Biochemist: The target is a DUF1659 domain-containing protein from Planctomycetota: MSSPSRKPERVFRIGFVSASVFAHEIDNDNGGKRTLRSVNLQKRYLDGEEVKYTSSFNLAELPQAIRVLKLAADYVESCESQVALSE

The starting minibinder is: STYLERALEAIDNGEADEFYEREVKEALAQLGFQPDDDARYVLAEAEQFDIEDAEEYGGIALFEFIRKGKMTKEEATKLFDEMMKKVKARQ

Predicted complex (target, then binder):
Amino acid sequence: MSSPSRKPERVFRIGFVSASVFAHEIDNDNGGKRTLRSVNLQKRYLDGEEVKYTSSFNLAELPQAIRVLKLAADYVESCESQVALSE
Amino acid sequence: STYLERALEAIDNGEADEFYEREVKEALAQLGFQPDDDARYVLAEAEQFDIEDAEEYGGIALFEFIRKGKMTKEEATKLFDEMMKKVKARQ
Repeated sequence: MSSPSRKPERVFRIGFVSASVFAHEIDNDNGGKRTLRSVNLQKRYLDGEEVKYTSSFNLAELPQAIRVLKLAADYVESCESQVALSE
Repeated sequence: STYLERALEAIDNGEADEFYEREVKEALAQLGFQPDDDARYVLAEAEQFDIEDAEEYGGIALFEFIRKGKMTKEEATKLFDEMMKKVKARQ
């Protein structure tokens, strides 16, 4: 099942490989709110004239996937940490 | 009016750079826009969004293709209309 979604808050791309960061607001135990972030890793390609996406990566594409995931992870960690805690 | 319609008015009025700085620059950076991309990739990405976000990102991306001289206003309008048909059919 795939429904339309809000756009990601941040996307990291290298070539056809991307890591997209989505933010969701949730309630926490003390009545406040917090943001939970998730990351979607995918590769885009053309099938004829149609743009498609896959989670399957060739050997040559793995460094790109690793790099965009690292960038996304650093971004998410930065968002969950204060600037003073991110070194 | 749509974001593309406002963008086209800014171009016609000689205000394209002001519109870019005010409405476009940060949004494209946040979404990892790469101006050398084929427009088909950018619009296919926008088609995954809900109606409001697709209209915004699609319009902003097409504006940037026009501003960089990669696309005419007529081409951008055609592509925008095609994208919005697909987005609305999925909602």

Structural biologist: All the structures and outcomes we discuss are computed predictions about the interface, not measurements.

Biochemist: In the first round, would the binder hold the target more firmly with L31->N/Y41->E/D53->Y/Q91->F?

Structural biologist: No, it is predicted to hold less firmly. Neither version can be placed reliably on the target, so contacts cannot explain the difference. The starting design remains our parent sequence, the one we build on.

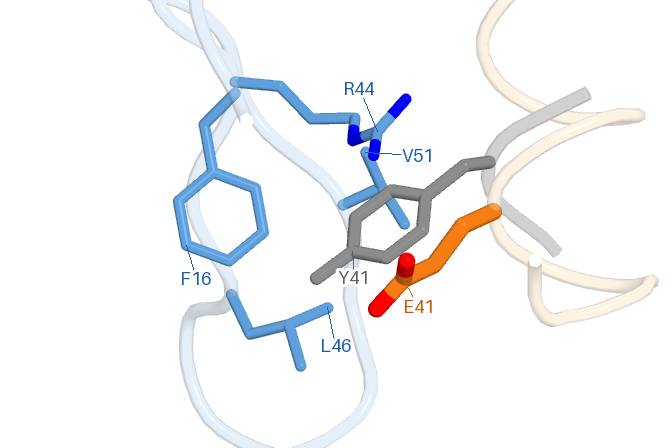
Y41->E is shown with target F16, R44, L46 and V51, with the old side chain gray, the new one orange and target residues blue. These views use one predicted model apiece and draw its polar contacts as dashes; the description keeps to bonds found in a majority of the models.

Biochemist: With L31->A/Q48->S, is binding tightened or loosened?

Structural biologist: Tightened, by the look of the prediction, and both substitutions enter the parent sequence. The binder now takes up a defined position. Its A31, in helix 2, grazes target V11 and R13, while S48, in helix 3, makes a backbone-to-backbone hydrogen bond with target S5. Smaller side chains may let the backbones approach, though I cannot credit either substitution alone.

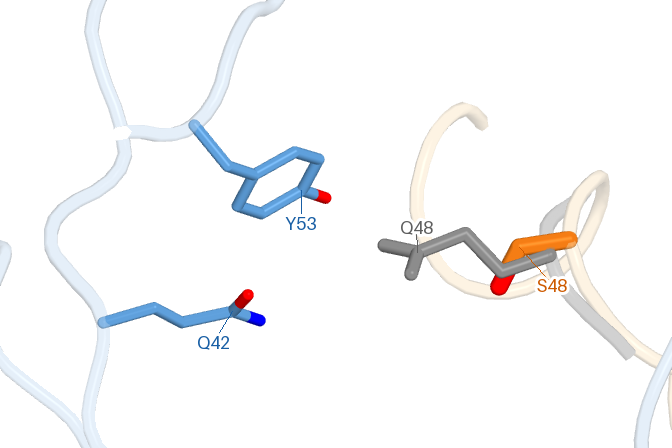
Q48->S is shown with target Q42 and Y53.

Biochemist: Could Y41->L give the binder a tighter hold?

Structural biologist: No, the modelled hold is looser, so tyrosine stays. From helix 3, binder Y41 rests against target F16, R44, Y45, L46 and V51, and with leucine the placement becomes uncertain. Leucine is hydrophobic too, but probably cannot cover this patch as a broad aromatic ring does.

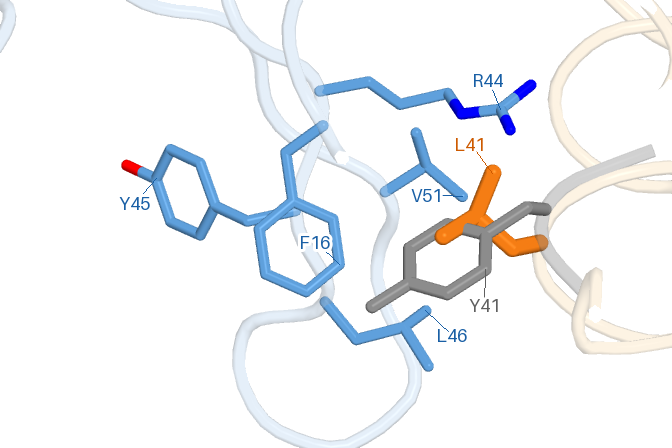
Y41->L is shown with target F16, R44, Y45, L46 and V51.

Biochemist: What is the impact of D50->V on binding strength?

Structural biologist: Predicted strength increases, and V50 joins the parent sequence. This binder loop position keeps its backbone hydrogen bond with target S5, and now also nestles against target P4 and S5. A nonpolar side chain plausibly suits the proline ring better than a carboxylate, which prefers to stay in water.

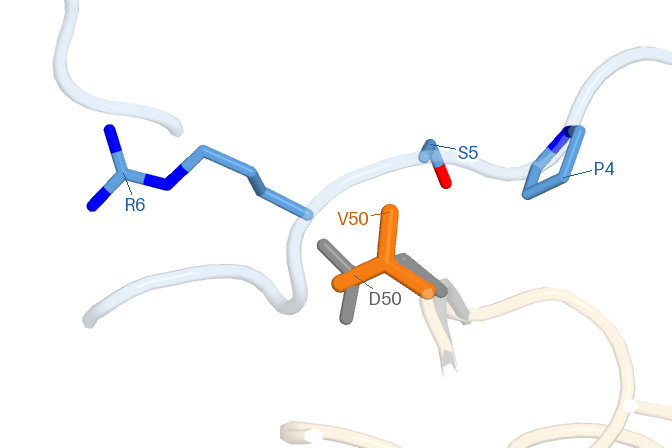
D50->V is shown with target P4, S5 and R6.

Biochemist: What does E45->D/F49->Y/V50->T/D53->A do to binding?

Structural biologist: It greatly weakens predicted binding, leaving no dependable arrangement, and is dropped. In the parent sequence, E45 forms a salt bridge with target R13, F49 lies against target K7 and P8, V50 meets target P4 and S5, and D53 hydrogen-bonds to the backbone of target K7. Shortening one acid, removing another and adding polar hydroxyls could each contribute.

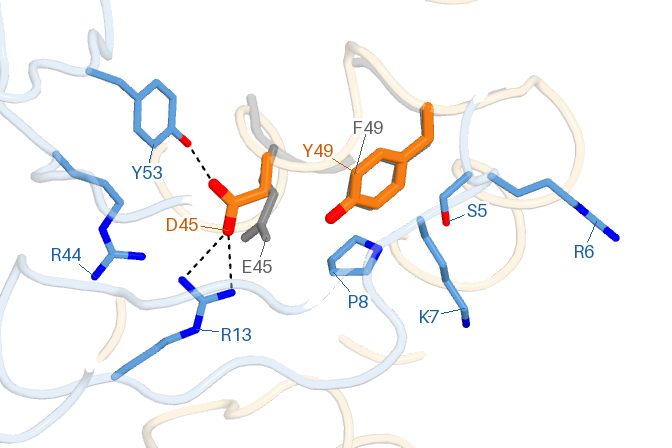
F49->Y/E45->D is shown with target residues including K7, P8 and R13.

Biochemist: Would the binder hold on more firmly with Q30->H/R40->T/A44->Y/R90->I?

Structural biologist: No, far less firmly in the prediction, so the parent sequence stands. There, Q30 contacts target R10 and V11, R40 pairs with target E49, A44 touches target V51, and R90 brushes target S2 and P4. The variant has no trustworthy placement. Losing the R40 salt bridge or crowding position 44 might be responsible, but the effects are entangled.

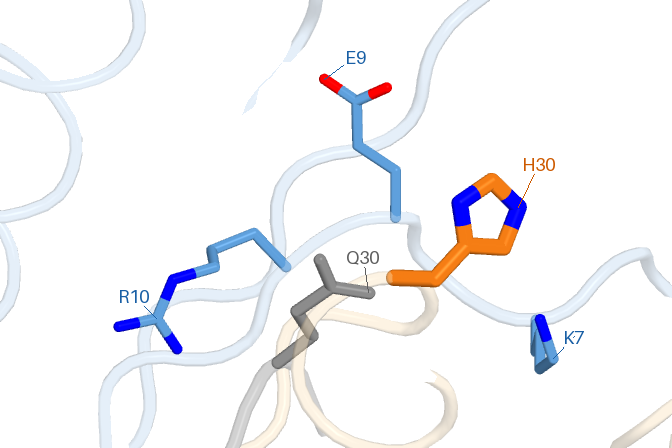
Q30->H is shown with target K7, E9 and R10, with the variant laid onto the earlier design's pose.

Biochemist: Does G32->P/F49->W tighten or loosen binding?

Structural biologist: It loosens it, going by the model, and neither is kept. Binder W49 meets target K7 and P8 as phenylalanine does. Binder G32 has a backbone hydrogen bond to target R13, whereas P32 lies against target K7, P8 and R10 and takes over binder Q30's backbone bond with target V11.

Binder F33 and R40 gain contact with target V11 and L46, respectively, but binder D37 loses its salt bridge to target R44, and binder Y41 leaves target Y45. Rigid proline may be shifting how the loop sits, although tryptophan could share the blame.

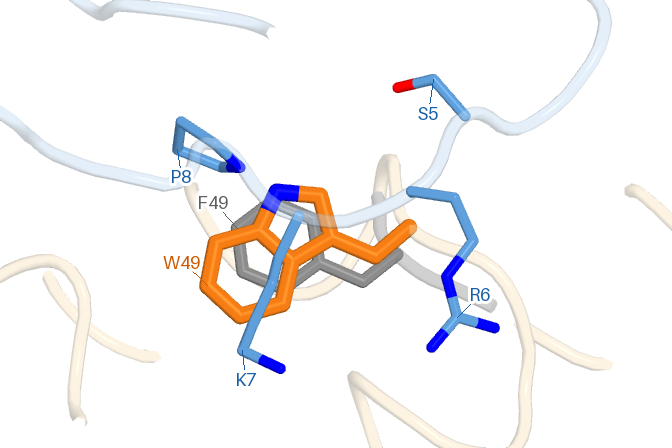
F49->W is shown with target S5, R6, K7 and P8.

Biochemist: Could G32->A/E45->F tighten the hold?

Structural biologist: No, a much looser hold is predicted, with no clear docking position, so we discard the pair. Binder G32 and E45 both engage target R13. Phenylalanine cannot replace the salt bridge, and alanine may disfavor a loop shape that glycine allows, so both links to that arginine could suffer.

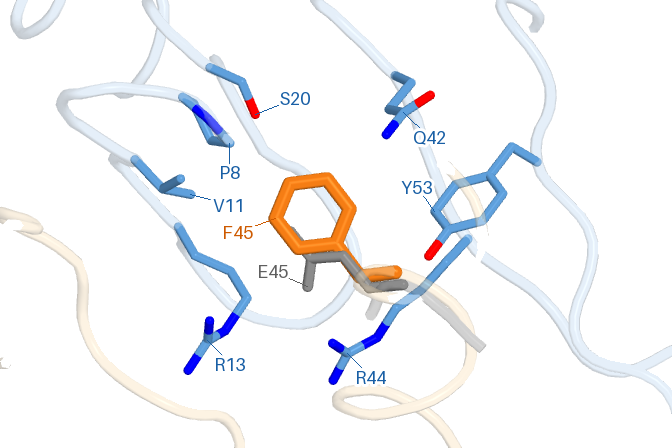
E45->F is shown with target residues including V11, R13, R44 and Y53.

Biochemist: How does A44->F affect binding strength?

Structural biologist: Computed strength decreases, so alanine stays. Binder A44 touches target V51, and phenylalanine reaches target Y53 as well, but binder Y41 loses contact with target Y45. Positions 41 and 44 are about a helical turn apart, so the added bulk may disturb the tyrosine's fit. A new contact need not be a net gain.

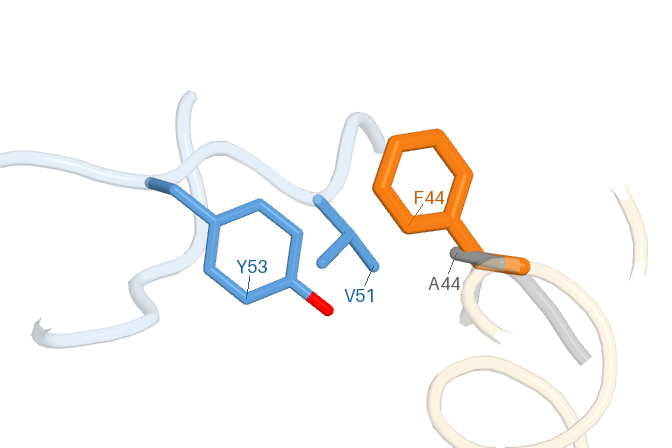
A44->F is shown with target V51 and Y53.

Biochemist: What happens to binding with A31->V/G32->Y?

Structural biologist: It weakens sharply in the prediction, and the parent sequence is unchanged. Binder A31 lightly touches target V11 and R13, and the G32 backbone bonds to that arginine. With both enlarged, no convincing complex emerges. I suspect there is little room where helix 2 runs into the loop.

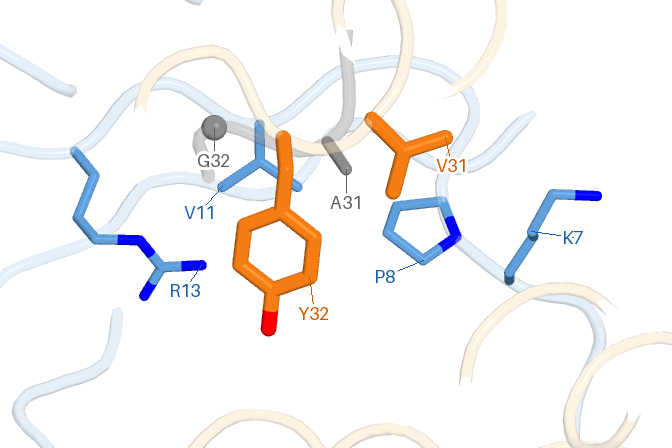
G32->Y/A31->V is shown with target K7, P8, V11 and R13.

Biochemist: Would Q30->E/G32->A/Y41->F/E56->I make the grip firmer?

Structural biologist: No, the expected grip is far weaker, and none is carried forward. In the parent sequence, Q30 contacts target R10 and V11, G32 bonds to target R13, Y41 covers the patch around target F16, and E56 skims target K7. The variant's position is unresolved. Losing glycine's flexibility or tyrosine's hydroxyl might matter, but this round isolates neither.

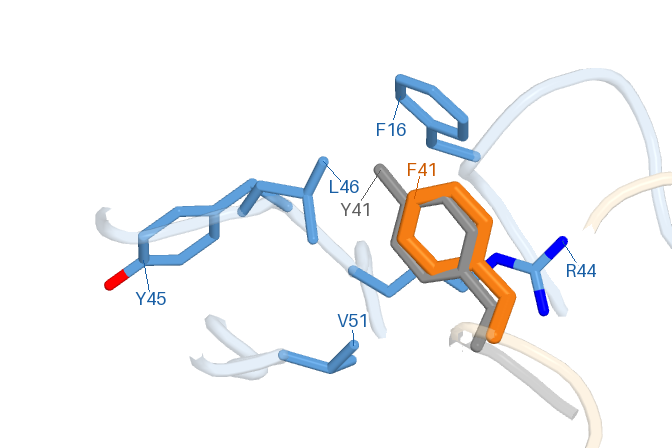
Y41->F is shown with target F16, R44, Y45, L46 and V51.

Biochemist: With E45->R/F49->Q, is binding tighter or looser?

Structural biologist: Much looser, as modelled, with no reliable placement, so both are set aside. Arginine puts a positive charge where binder E45 pairs with the positive target R13, and glutamine removes the ring lying against target K7 and P8. Repulsion and lost packing are both plausible causes.

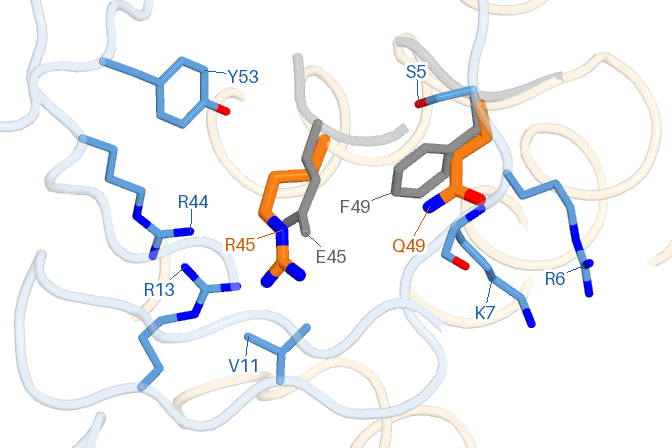
F49->Q/E45->R is shown with target residues including K7, R13 and R44, with the variant laid onto the earlier design's pose.

Biochemist: Could G32->S/Y41->M/E45->D/V50->A give a tighter hold?

Structural biologist: No, the predicted hold is far looser and the docking uncertain, so we keep the parent sequence. These substitutions alter two partners of target R13, the ring against target F16 and its neighbors, and the valine against target P4. Aspartate preserves the charge at position 45 but may lack the reach, though any of the four could contribute.

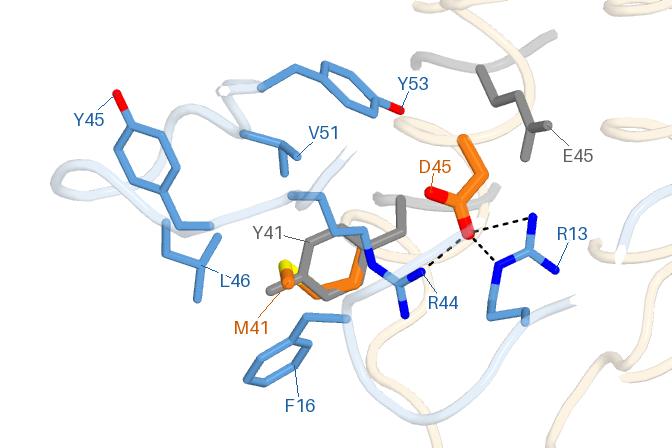
Y41->M/E45->D is shown with target residues including R13, F16, R44 and V51.

Biochemist: What impact does I60->E have on binding strength?

Structural biologist: Modelled strength increases, and E60 enters the parent sequence. Binder I60, in helix 4, has no consistent contact with the target, while glutamate just reaches target K7. So light a touch explains little, but attraction to the lysine may help, since opposite charges interact without close packing.

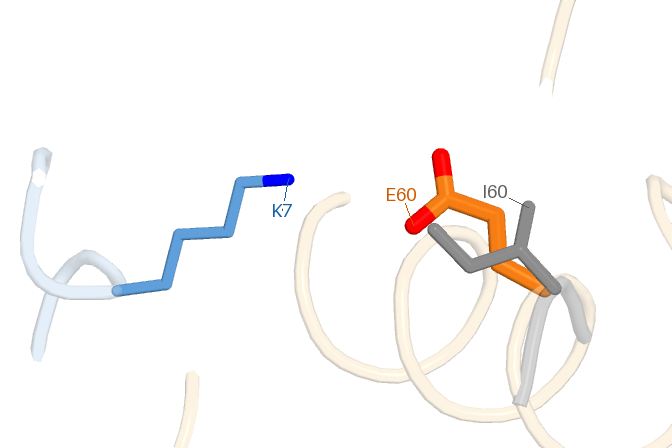
I60->E is shown with target K7.

Biochemist: What does Q30->E do on its own?

Structural biologist: Nothing notable; predicted binding holds steady, and Q30 stays. Either residue leans on target R10 and shares a backbone hydrogen bond with target V11. That bond needs no particular side chain, which may explain the tolerance. It also suggests that Q30->E alone does not account for the earlier large loss involving it.

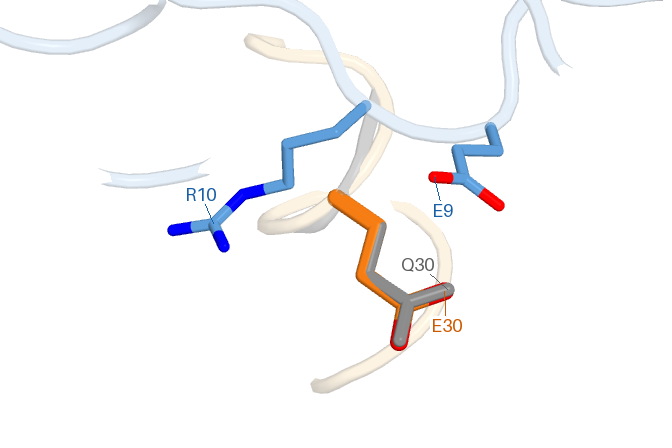
Q30->E is shown with target E9 and R10.

Biochemist: Would the binder hold more firmly with F49->L?

Structural biologist: No, less firmly according to the model, so we retain phenylalanine. Binder F49 spans target K7 and P8, whereas leucine keeps only K7. Binder E45 gains a salt bridge to target R44, apparently without compensating. Aromatic rings often sit well against proline, which may be what leucine misses.

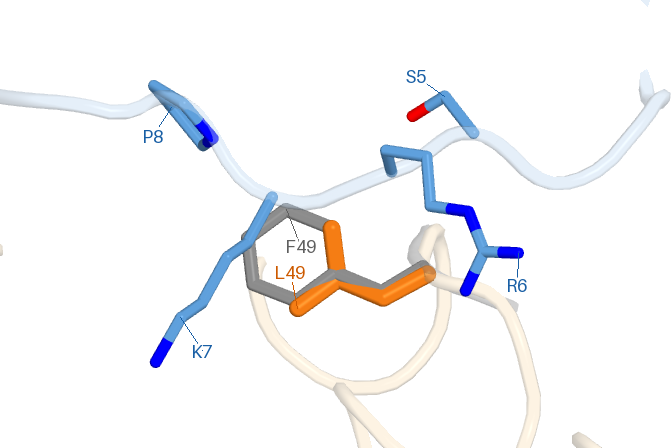
F49->L is shown with target S5, R6, K7 and P8.

Biochemist: Is binding tightened or loosened by S48->W?

Structural biologist: Greatly loosened, by the look of the prediction, so serine stays. In place of serine's backbone bond with target S5, tryptophan lies against target S20, F22, N40 and Q42. Binder E45 gains a salt bridge to target R44, but binder Y41 and Q91 lose target Y45 and P4, respectively. The large ring seems to rearrange the interface at the expense of the target's N-terminal loop.

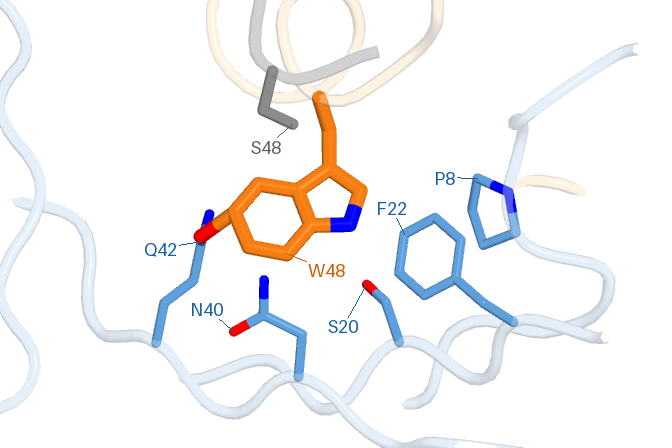
S48->W is shown with target P8, S20, F22, N40 and Q42, with the old binder laid onto the new pose.

Biochemist: Could Y3->F/A29->E/Q30->E/Q34->N give a tighter hold?

Structural biologist: Yes, a tighter hold is predicted, and all four are kept. Binder position 3 has no lasting target contact either way. Position 29 still grazes target R10 but leaves V11, E30 preserves glutamine's contacts, and position 34 gives up a faint touch on target R13.

Elsewhere, binder A31 gains a backbone hydrogen bond to target R13, and binder Y57 settles against target K7, while binder E56 loses a salt bridge to that lysine. Extra negative charge near target R10 may help, but Q30->E alone is neutral, and no single substitution can take the credit.

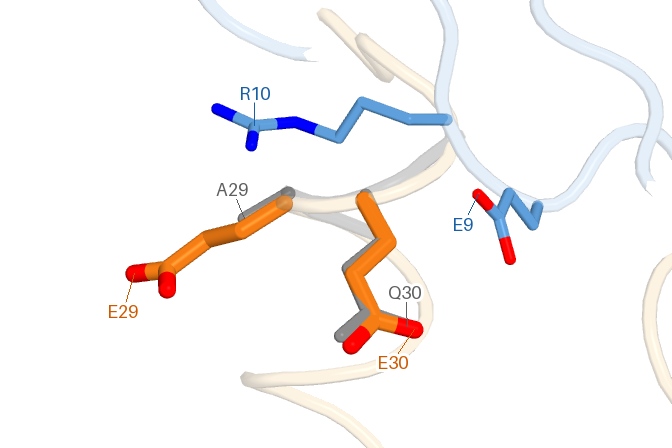
Q30->E/A29->E is shown with target E9 and R10.

Biochemist: Which design comes out best overall?

Structural biologist: That one, with a confidently modelled interface and far better predicted binding than the start: STFLERALEAIDNGEADEFYEREVKEALEEAGFNPDDDARYVLAEAESFVIEDAEEYGGEALFEFIRKGKMTKEEATKLFDEMMKKVKARQ

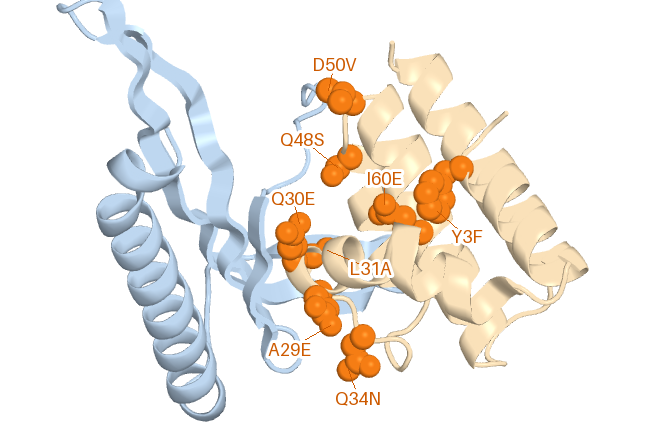
The whole final complex is shown with the target pale blue, the binder pale orange and side chains that differ from the start as orange spheres.

Biochemist: So what does this target want from a binder?

Structural biologist: The predictions favor tyrosine at binder position 41, against target F16, R44, Y45, L46 and V51, and phenylalanine at 49, against target K7 and P8. Leucine falls short at both. They also favor nonpolar valine at 50, beside target P4.

Around these, the favored design complements the target's charges. Binder E45, D37 and R40 pair with target R13, R44 and E49, respectively, while binder D53 and E60 sit by target K7. Of those, only E60 is tested alone.

Backbone hydrogen bonds link binder 30 to target V11, 31 and 32 to target R13, and 48 and 50 to target S5. The predictions favor small residues at 44 and 48, and probably alanine at 31 and glycine at 32, though that evidence comes from combined substitutions. They argue against adding bulk at those positions, stripping the rings from 41 or 49 and, less certainly, replacing the glutamate that faces target R13.